Engineer: The target is the cell differentiation protein RCD1 homolog from Mesangiospermae.
Target sequence: MANLPPSLSMKSVALSGASSSSSNDRKLLSAEQLILDLSNPELRENALHELSKKREIFQDLAPLLWHSVGTIPALLQEIISVYPVLSPPTMTPAQSNRVCNALALLQCVASHTDTRMLFLKAHLPLYLYAFLNTSSKSRPFEYLRLTSLGVIGCTC
Starting binder sequence: GRGKRKIEKFKENEEALQKVLFKVLKKVVEILIKKYRKAEDSGDEETVENIEELLEALKEILKFLYENNGDEDEEAEKIIKILEDFLKEIRNQ

This is the structural model for those sequences.
Amino acid sequence: MANLPPSLSMKSVALSGASSSSSNDRKLLSAEQLILDLSNPELRENALHELSKKREIFQDLAPLLWHSVGTIPALLQEIISVYPVLSPPTMTPAQSNRVCNALALLQCVASHTDTRMLFLKAHLPLYLYAFLNTSSKSRPFEYLRLTSLGVIGCTC
Amino acid sequence: GRGKRKIEKFKENEEALQKVLFKVLKKVVEILIKKYRKAEDSGDEETVENIEELLEALKEILKFLYENNGDEDEEAEKIIKILEDFLKEIRNQ
Repeated sequence: MANLPPSLSMKSVALSGASSSSSNDRKLLSAEQLILDLSNPELRENALHELSKKREIFQDLAPLLWHSVGTIPALLQEIISVYPVLSPPTMTPAQSNRVCNALALLQCVASHTDTRMLFLKAHLPLYLYAFLNTSSKSRPFEYLRLTSLGVIGCTC
Repeated sequence: GRGKRKIEKFKENEEALQKVLFKVLKKVVEILIKKYRKAEDSGDEETVENIEELLEALKEILKFLYENNGDEDEEAEKIIKILEDFLKEIRNQ
């Protein structure tokens, strides 16, 4: 029997599915909630991780990041906060992963047709040159340079 | 869109985050100046040069923010002056 009865599309699934974004959107995992969490220093590391991990899944993430008030300043805080550990080169793998999650979100902004020029007009590449200028051969720094180059390259 | 309804709370948070951004910038500048002087005293020329480049980058960032936030930039003015005075001092040595 190839057909499913309409009533089997039932009930719990159909009703929940129709409001899928509402009660089950899990405020914890929605892009909007995670972006709000970026402005809270205690929640920021998890928000960076989750947003970066899911960045290709979220629809229109780049415009949402750019136009959500306070979000870009929070990402820039993460970037400049590692400047003190660039030279001498003492950045840890955890510090590198955290800032690279922020860079991945900036890469979304730099690559999106609606936000690329906004990224450039705000001179955000200036924040990344410090990373490109590091010479340490350790893996945290190689990852930092690779990720930073990826952001700059997306503006092309 | 929907983020606009939260704009008034975002505005309050943005002002707080911008104040925090300037405080972080000031702290980073102060740390780097101290590291510069320590590296200079120990003869670590590579660290000295790298920190000078970081301070130049921070100065350019601060100047851009200052020019685009003409209303609330007292902290930026102070940090920029600290940076300009320091960079002038080390280049005249």
Every structure and effect discussed here is computed, not measured: complexes are predicted, then scored where the two proteins meet. The first candidate changes two neighbors in the binder's helix 1, Ala16→Val/Val20→Thr. What happens?

Analyst: This pair is predicted to strengthen binding, so it becomes the best design so far. Binder Val20 makes only slight contact with target Gln77, whereas Thr20 rests firmly against it. A plausible reason is that threonine, being partly polar, suits a glutamine neighbor better than valine does. Position 16 has no steady target contact before or after. The binder also shifts, and its Leu32 now reaches target Pro84 as well as Tyr83, so the gain can't be assigned to either change alone.

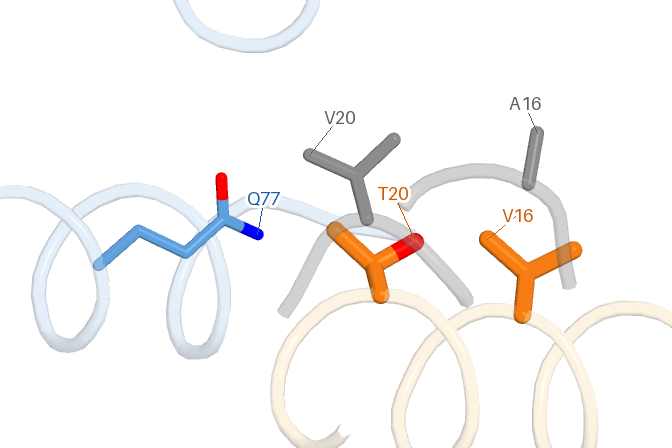
Close-up of Val20→Thr and Ala16→Val near target Gln77, with the old side chains in gray, the new ones in orange and the target in blue. These views use one predicted model apiece and draw its polar contacts as dashes; the text goes by what most predictions agree on, which may be fewer bonds.

Engineer: Next is Leu21→Trp/Leu54→Ala, one change in each helix. Is a bigger side chain at 21 and a smaller one at 54 tolerated?

Analyst: The candidate is computed to be strongly unfavorable, and the best design so far stands. Before the change, binder Leu21 in helix 1 lies against target Leu76, Gln77 and Tyr127, while Leu54 in helix 2 covers target Tyr83. Afterward the prediction settles on no dependable arrangement, so there are no new contacts to read. The likely problem is size, with tryptophan too bulky for its site and alanine too small to cover the tyrosine, but the two effects can't be separated.

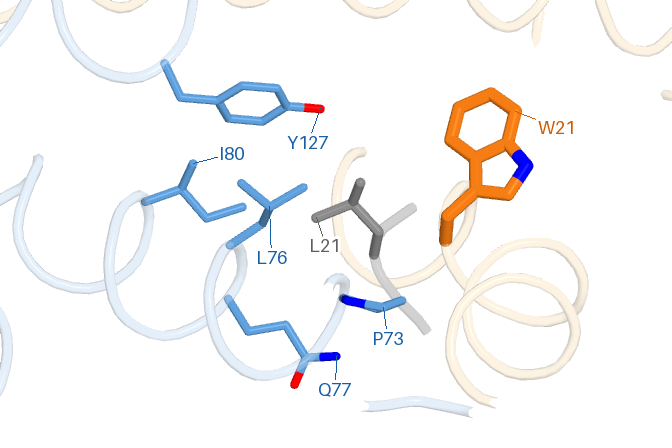
Close-up of Leu21→Trp, laid onto the earlier design's pose, with target Pro73, Leu76, Gln77, Ile80 and Tyr127.

Engineer: What about Leu32→Trp/Leu54→Gln? Position 32 is in helix 1, and both leucines touch target Tyr83.

Analyst: It underperforms the best design so far in silico by a wide margin and is dropped. Binder Leu32 contacts target Tyr83 and Pro84, and Leu54 shares the tyrosine. With both replaced, the model loses confidence in how the partners fit together. Perhaps the indole is too large beside Tyr83 while glutamine brings polarity to a greasy patch, though the candidate doesn't show which change matters more.

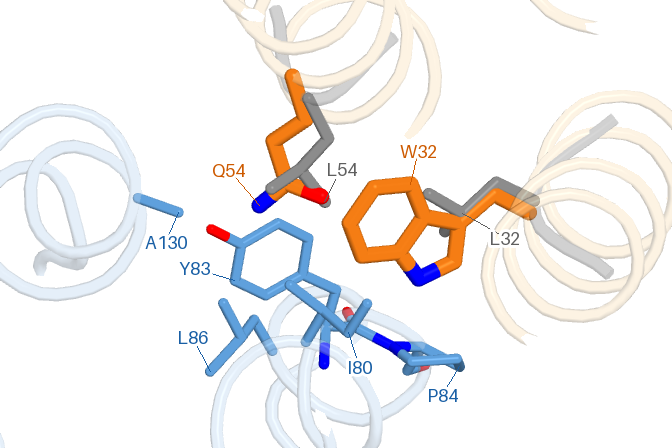
Close-up of Leu54→Gln and Leu32→Trp, laid onto the earlier design's pose, with target Ile80, Tyr83, Pro84, Leu86 and Ala130.

Engineer: Now Leu21→Glu/Glu60→Ile, which puts a negative charge at 21 in helix 1 and removes one at 60 in helix 2.

Analyst: By the score this is far inferior, and it isn't kept. Leu21 again starts out against target Leu76, Gln77 and Tyr127, while binder Glu60 only grazes target Leu126. No reliable placement emerges for the changed binder. A charged side chain at 21 would probably pay a price for being buried among largely nonpolar neighbors. The isoleucine at 60 remains untested by itself.

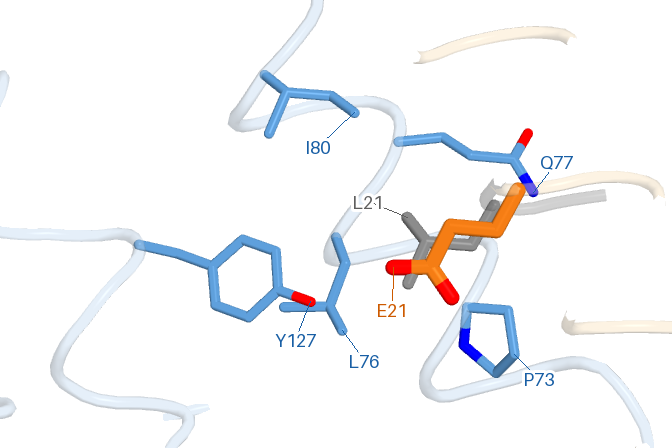
Close-up of Leu21→Glu, laid onto the earlier design's pose, with target Pro73, Leu76, Gln77, Ile80 and Tyr127.

Engineer: The next candidate combines Glu14→Ile/Lys35→Asn/Asn50→Gly. The first two are in helix 1 and the third is in helix 2, where Asn50 hydrogen-bonds to target Ser87. Does giving up that side chain cost anything?

Analyst: Overall, the trio outperforms its parent in silico and becomes the best design so far. Glu14 has no steady partner, but Ile14 settles against target Ser7. Asn35 keeps only a light touch on target Pro84, where Lys35 had a fuller contact. Gly50 loses the hydrogen bond to target Ser87, yet the backbone of binder Thr47 now makes one to that serine, and binder Ile51 also leans on it. These new contacts may offset what is lost at 35 and 50. The pose moves too, so no single change earns the credit.

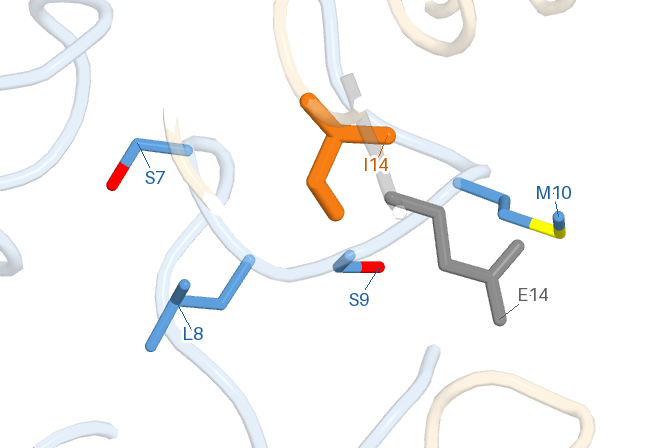
Close-up of Glu14→Ile with target Ser7, Leu8, Ser9 and Met10.

Engineer: Consider Leu17→Asn/Glu72→His. Leu17 is in helix 1, and Glu72 is in a loop.

Analyst: The candidate is predicted to weaken binding, so the best design so far is unchanged. Binder Leu17 sits on target Val69 and Gly70; Asn17 holds no steady contact. At 72, a faint touch on target Met10 also disappears. Losing a nonpolar side chain beside Val69 is the likelier cost, since polar asparagine is a poor substitute there, but the two changes arrive together and the pose shifts.

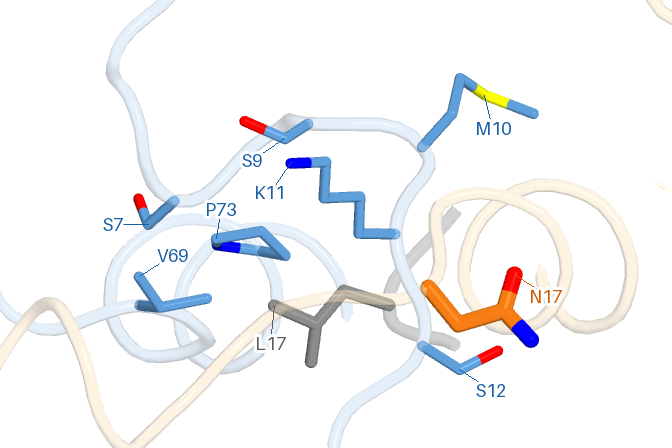
Close-up of Leu17→Asn with target Ser7, Ser9, Met10, Lys11, Ser12, Val69 and Pro73.

Engineer: Here is a milder-looking set: Lys9→Asp/Phe10→Tyr in helix 1, with Ile61→Val in helix 2.

Analyst: It is computed to be highly unfavorable and is rejected. The contacts don't account for a drop that large. Val61 still touches target Leu126 and Tyr127, just as Ile61 does. Position 10 has no steady contact in either version, and Asp9 gives up only the weak touch that Lys9 has on target Ser16. The charge reversal at 9 is one possible contributor, but nothing here isolates it.

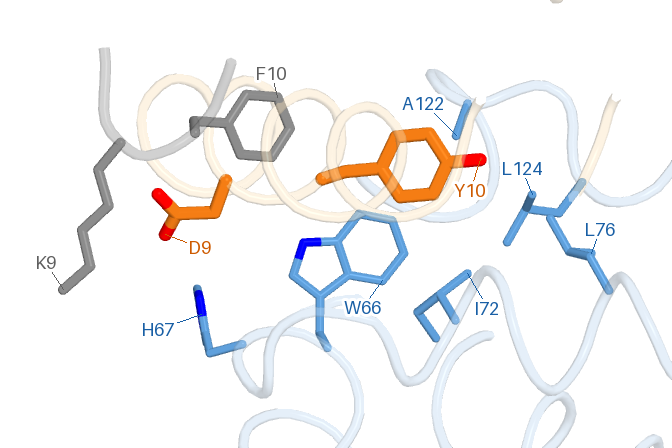
Close-up of Phe10→Tyr and Lys9→Asp, with the old binder laid onto the new pose, near target Trp66, His67, Ile72, Leu76, Ala122 and Leu124.

Engineer: Then Leu17→Ala/Ile31→Phe/Leu65→Gln. The first two are in helix 1 and the third is in helix 2.

Analyst: Binding is predicted to weaken severely, and the design to beat stays the same. Leu17 covers target Val69 and Gly70, Ile31 rests on target Pro84, and Leu65 lightly meets target Leu4, Leu8 and Tyr127. Once all three change, the computed complex is too uncertain to interpret. Alanine probably leaves too little nonpolar surface at 17, in keeping with the poor showing of asparagine there, but the changes at 31 and 65 could be just as harmful.

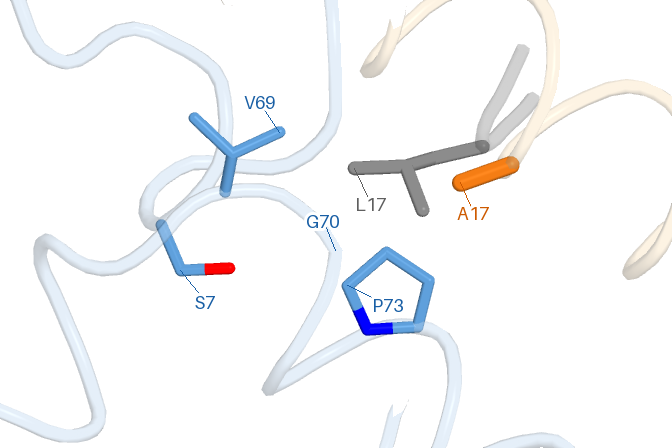
Close-up of Leu17→Ala with target Ser7, Val69, Gly70 and Pro73.

Engineer: Next comes Leu21→Ala/Leu58→Glu/Ile61→Val. Positions 58 and 61 are both in helix 2.

Analyst: This one is far inferior by the score and goes no further. In the best design so far, binder Leu21 contacts target Gln77, Leu58 lies on target Tyr83, and Ile61 touches Leu126 and Tyr127. None of these can be traced in the new candidate, because its predicted placement is unreliable. A negative charge against the tyrosine ring at 58 is a reasonable suspect, as is the shortened side chain at 21.

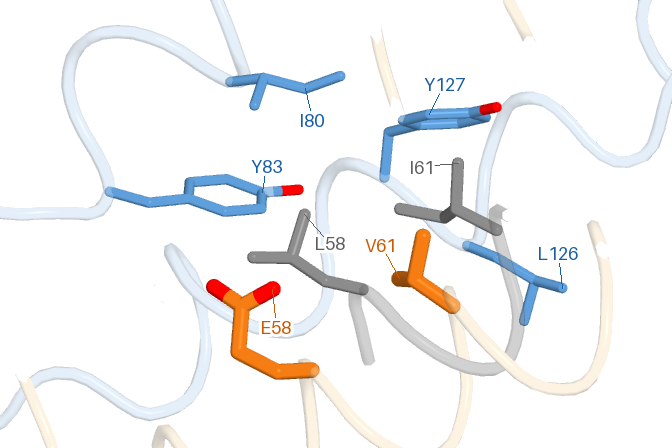
Close-up of Ile61→Val and Leu58→Glu with target Ile80, Tyr83, Leu126 and Tyr127.

Engineer: What does Phe10→Glu/Val48→Met do? Neither original residue, in helix 1 or helix 2, has a steady target contact.

Analyst: The score comes out about level, so the candidate doesn't replace the best design so far. Glu10 gains a contact with target Leu118, but binder Asn13 loses its contact with target Val69 as the pose shifts. Met48 remains without a target partner. One gain and one loss may roughly cancel, and a charged residue beside a leucine offers no obvious chemical advantage.

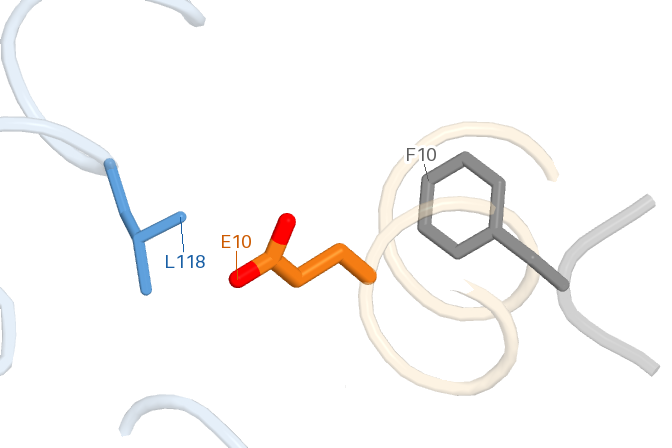
Close-up of Phe10→Glu, with the old binder laid onto the new pose, near target Leu118.

Engineer: Now two helix 2 changes, Leu58→Arg/Phe64→Leu. The first adds a positive charge, and the second trades an aromatic ring for a smaller nonpolar group.

Analyst: The pair underperforms in silico by a large margin and is set aside. Leu58 starts on target Tyr83, while Phe64 spans target Leu4, Ala122 and His123. The altered binder has no trustworthy predicted position. At 58, arginine fares no better than glutamate, so the site may resist charge of either sign. Whether leucine at 64 does damage of its own stays open.

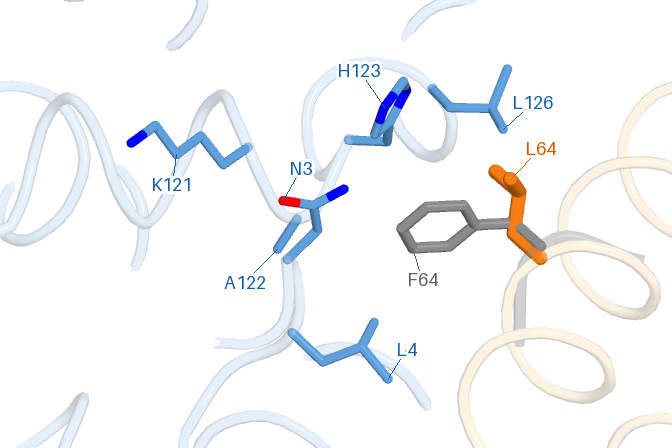
Close-up of Phe64→Leu, laid onto the earlier design's pose, with target Asn3, Leu4, Lys121, Ala122, His123 and Leu126.

Engineer: How about Asn13→Met/Leu25→Phe in helix 1, together with Leu58→His in helix 2?

Analyst: It is predicted to weaken binding drastically, leaving the best design so far in place. Asn13 contacts target Val69, Leu25 covers target Ile80, and Leu58 again meets Tyr83. The prediction can't place the new version with confidence. Histidine is another polar replacement at 58, which may not suit that nonpolar contact, but the larger phenylalanine at 25 and the methionine at 13 are equally present.

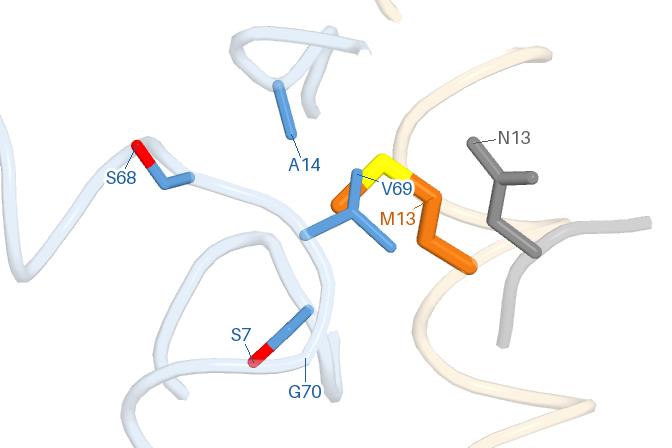
Close-up of Asn13→Met, laid onto the earlier design's pose, with target Ser7, Ala14, Ser68, Val69 and Gly70.

Engineer: The next candidate is Leu32→Asn/Leu65→Arg, which puts polar groups in both helices.

Analyst: It is computed to be very unfavorable, so neither change is carried forward. Leu32 contacts target Tyr83, and Leu65 has light contacts with target Leu4, Leu8 and Tyr127. Afterward, the model finds no clear binding arrangement. Polar asparagine and charged arginine are both doubtful replacements for leucine in such nonpolar surroundings, though their shares of the loss are unknown.

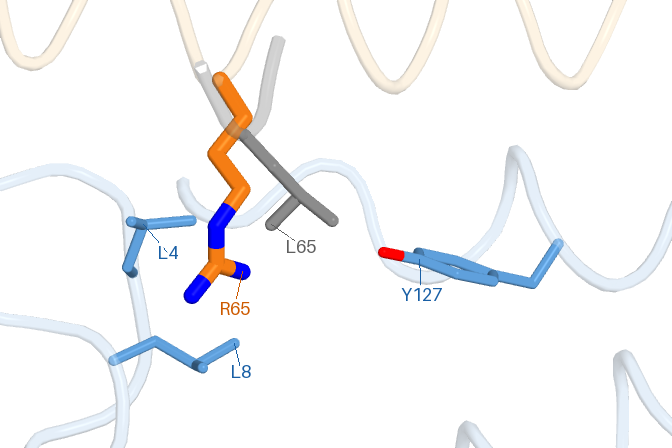
Close-up of Leu65→Arg, laid onto the earlier design's pose, with target Leu4, Leu8 and Tyr127.

Engineer: And Ile14→Phe/Leu32→Ile? Both changes are in helix 1 and keep the side chains nonpolar.

Analyst: The candidate is inferior by the score, so the best design so far holds. Phe14 loses the contact that Ile14 makes with target Ser7, and binder Asn13 lets go of Val69. Elsewhere, Ile32 keeps target Tyr83 and adds Pro84, and binder Ile61 also reaches the tyrosine. The losses near 14 may outweigh those gains, perhaps because the aromatic ring is too large for that spot.

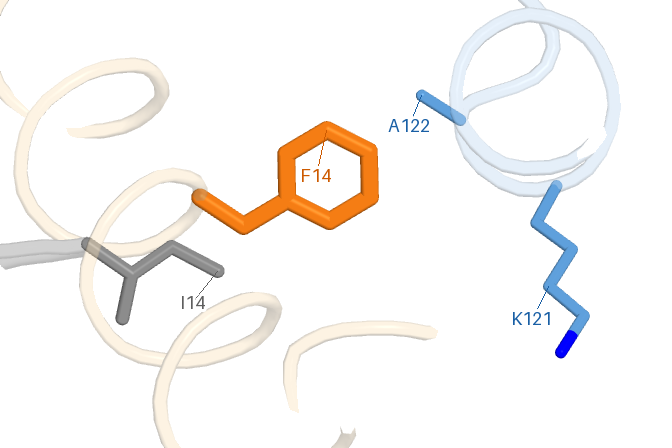
Close-up of Ile14→Phe, with the old binder laid onto the new pose, near target Lys121 and Ala122.

Engineer: Consider Lys6→Trp/Phe64→Thr, with position 6 in a loop and 64 in helix 2.

Analyst: Predicted binding weakens, and the candidate is not adopted. Trp6 gains a contact with target Leu118, where Lys6 has no steady partner. Thr64 still touches target His123 and picks up Leu126, but loses Leu4 and Ala122. Threonine's smaller, partly polar side chain may be a poor stand-in for phenylalanine, although the pose also shifts and the tryptophan's effect is not isolated.

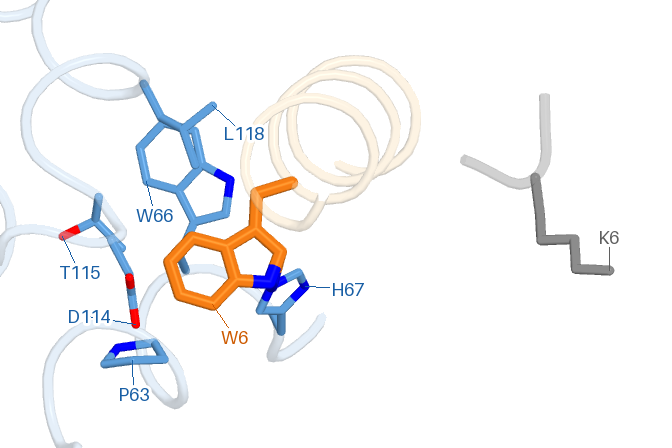
Close-up of Lys6→Trp, with the old binder laid onto the new pose, near target Pro63, Trp66, His67, Asp114, Thr115 and Leu118.

Engineer: With all the candidates compared, which design is the overall best?

Analyst: It is the one carrying Glu14→Ile/Ala16→Val/Val20→Thr/Lys35→Asn/Asn50→Gly. It is predicted to bind far better than the starting design, with a confidently modelled interface.
Final binder sequence: GRGKRKIEKFKENIEVLQKTLFKVLKKVVEILIKNYRKAEDSGDEETVEGIEELLEALKEILKFLYENNGDEDEEAEKIIKILEDFLKEIRNQ

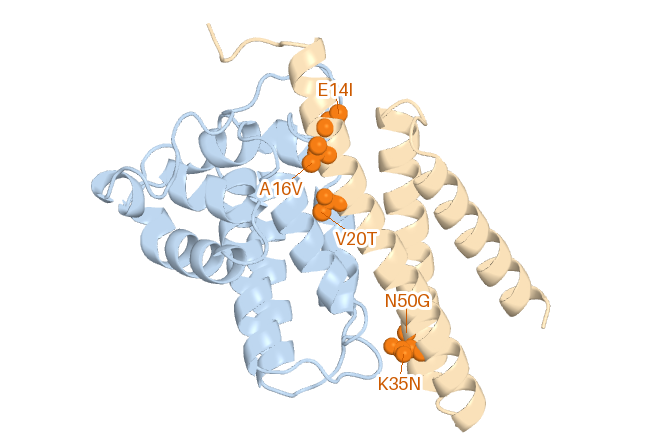
The whole final complex, with the target in pale blue, the binder in pale orange and the side chains that differ from the start as orange spheres.

Engineer: So what does this target want from a binder?

Analyst: The predictions favor two helices presenting a largely nonpolar face. In helix 1, Leu17 covers target Val69 and Gly70, Leu21 meets Gln77, Leu25 meets Ile80, and Leu32 meets Tyr83. In helix 2, Leu54 and Leu58 cover Tyr83, Ile61 touches Leu126 and Tyr127, and Phe64 spans Leu4, Ala122 and His123.

Leucine looks safest at 17, 21, 54 and 58: every replacement tried there, whether smaller, larger, polar or charged, belongs to a losing candidate. At 32, tryptophan and asparagine accompany large losses, while isoleucine keeps the tyrosine contact in a candidate that loses less. Phenylalanine is favored at 64 over leucine or threonine. At the edges, isoleucine at 14 and threonine at 20 appear in winning combinations, and a backbone hydrogen bond from Thr47 to target Ser87 accompanies the switch to glycine at 50.

What to avoid, then, is charge or polarity against Tyr83, and oversized or undersized side chains along the leucine face. Some doubt remains, because every candidate combines changes and none proves the effect of a single one. Valine at 61 is a good example: it appears in two poor candidates, yet keeps its contacts in the one with a readable pose.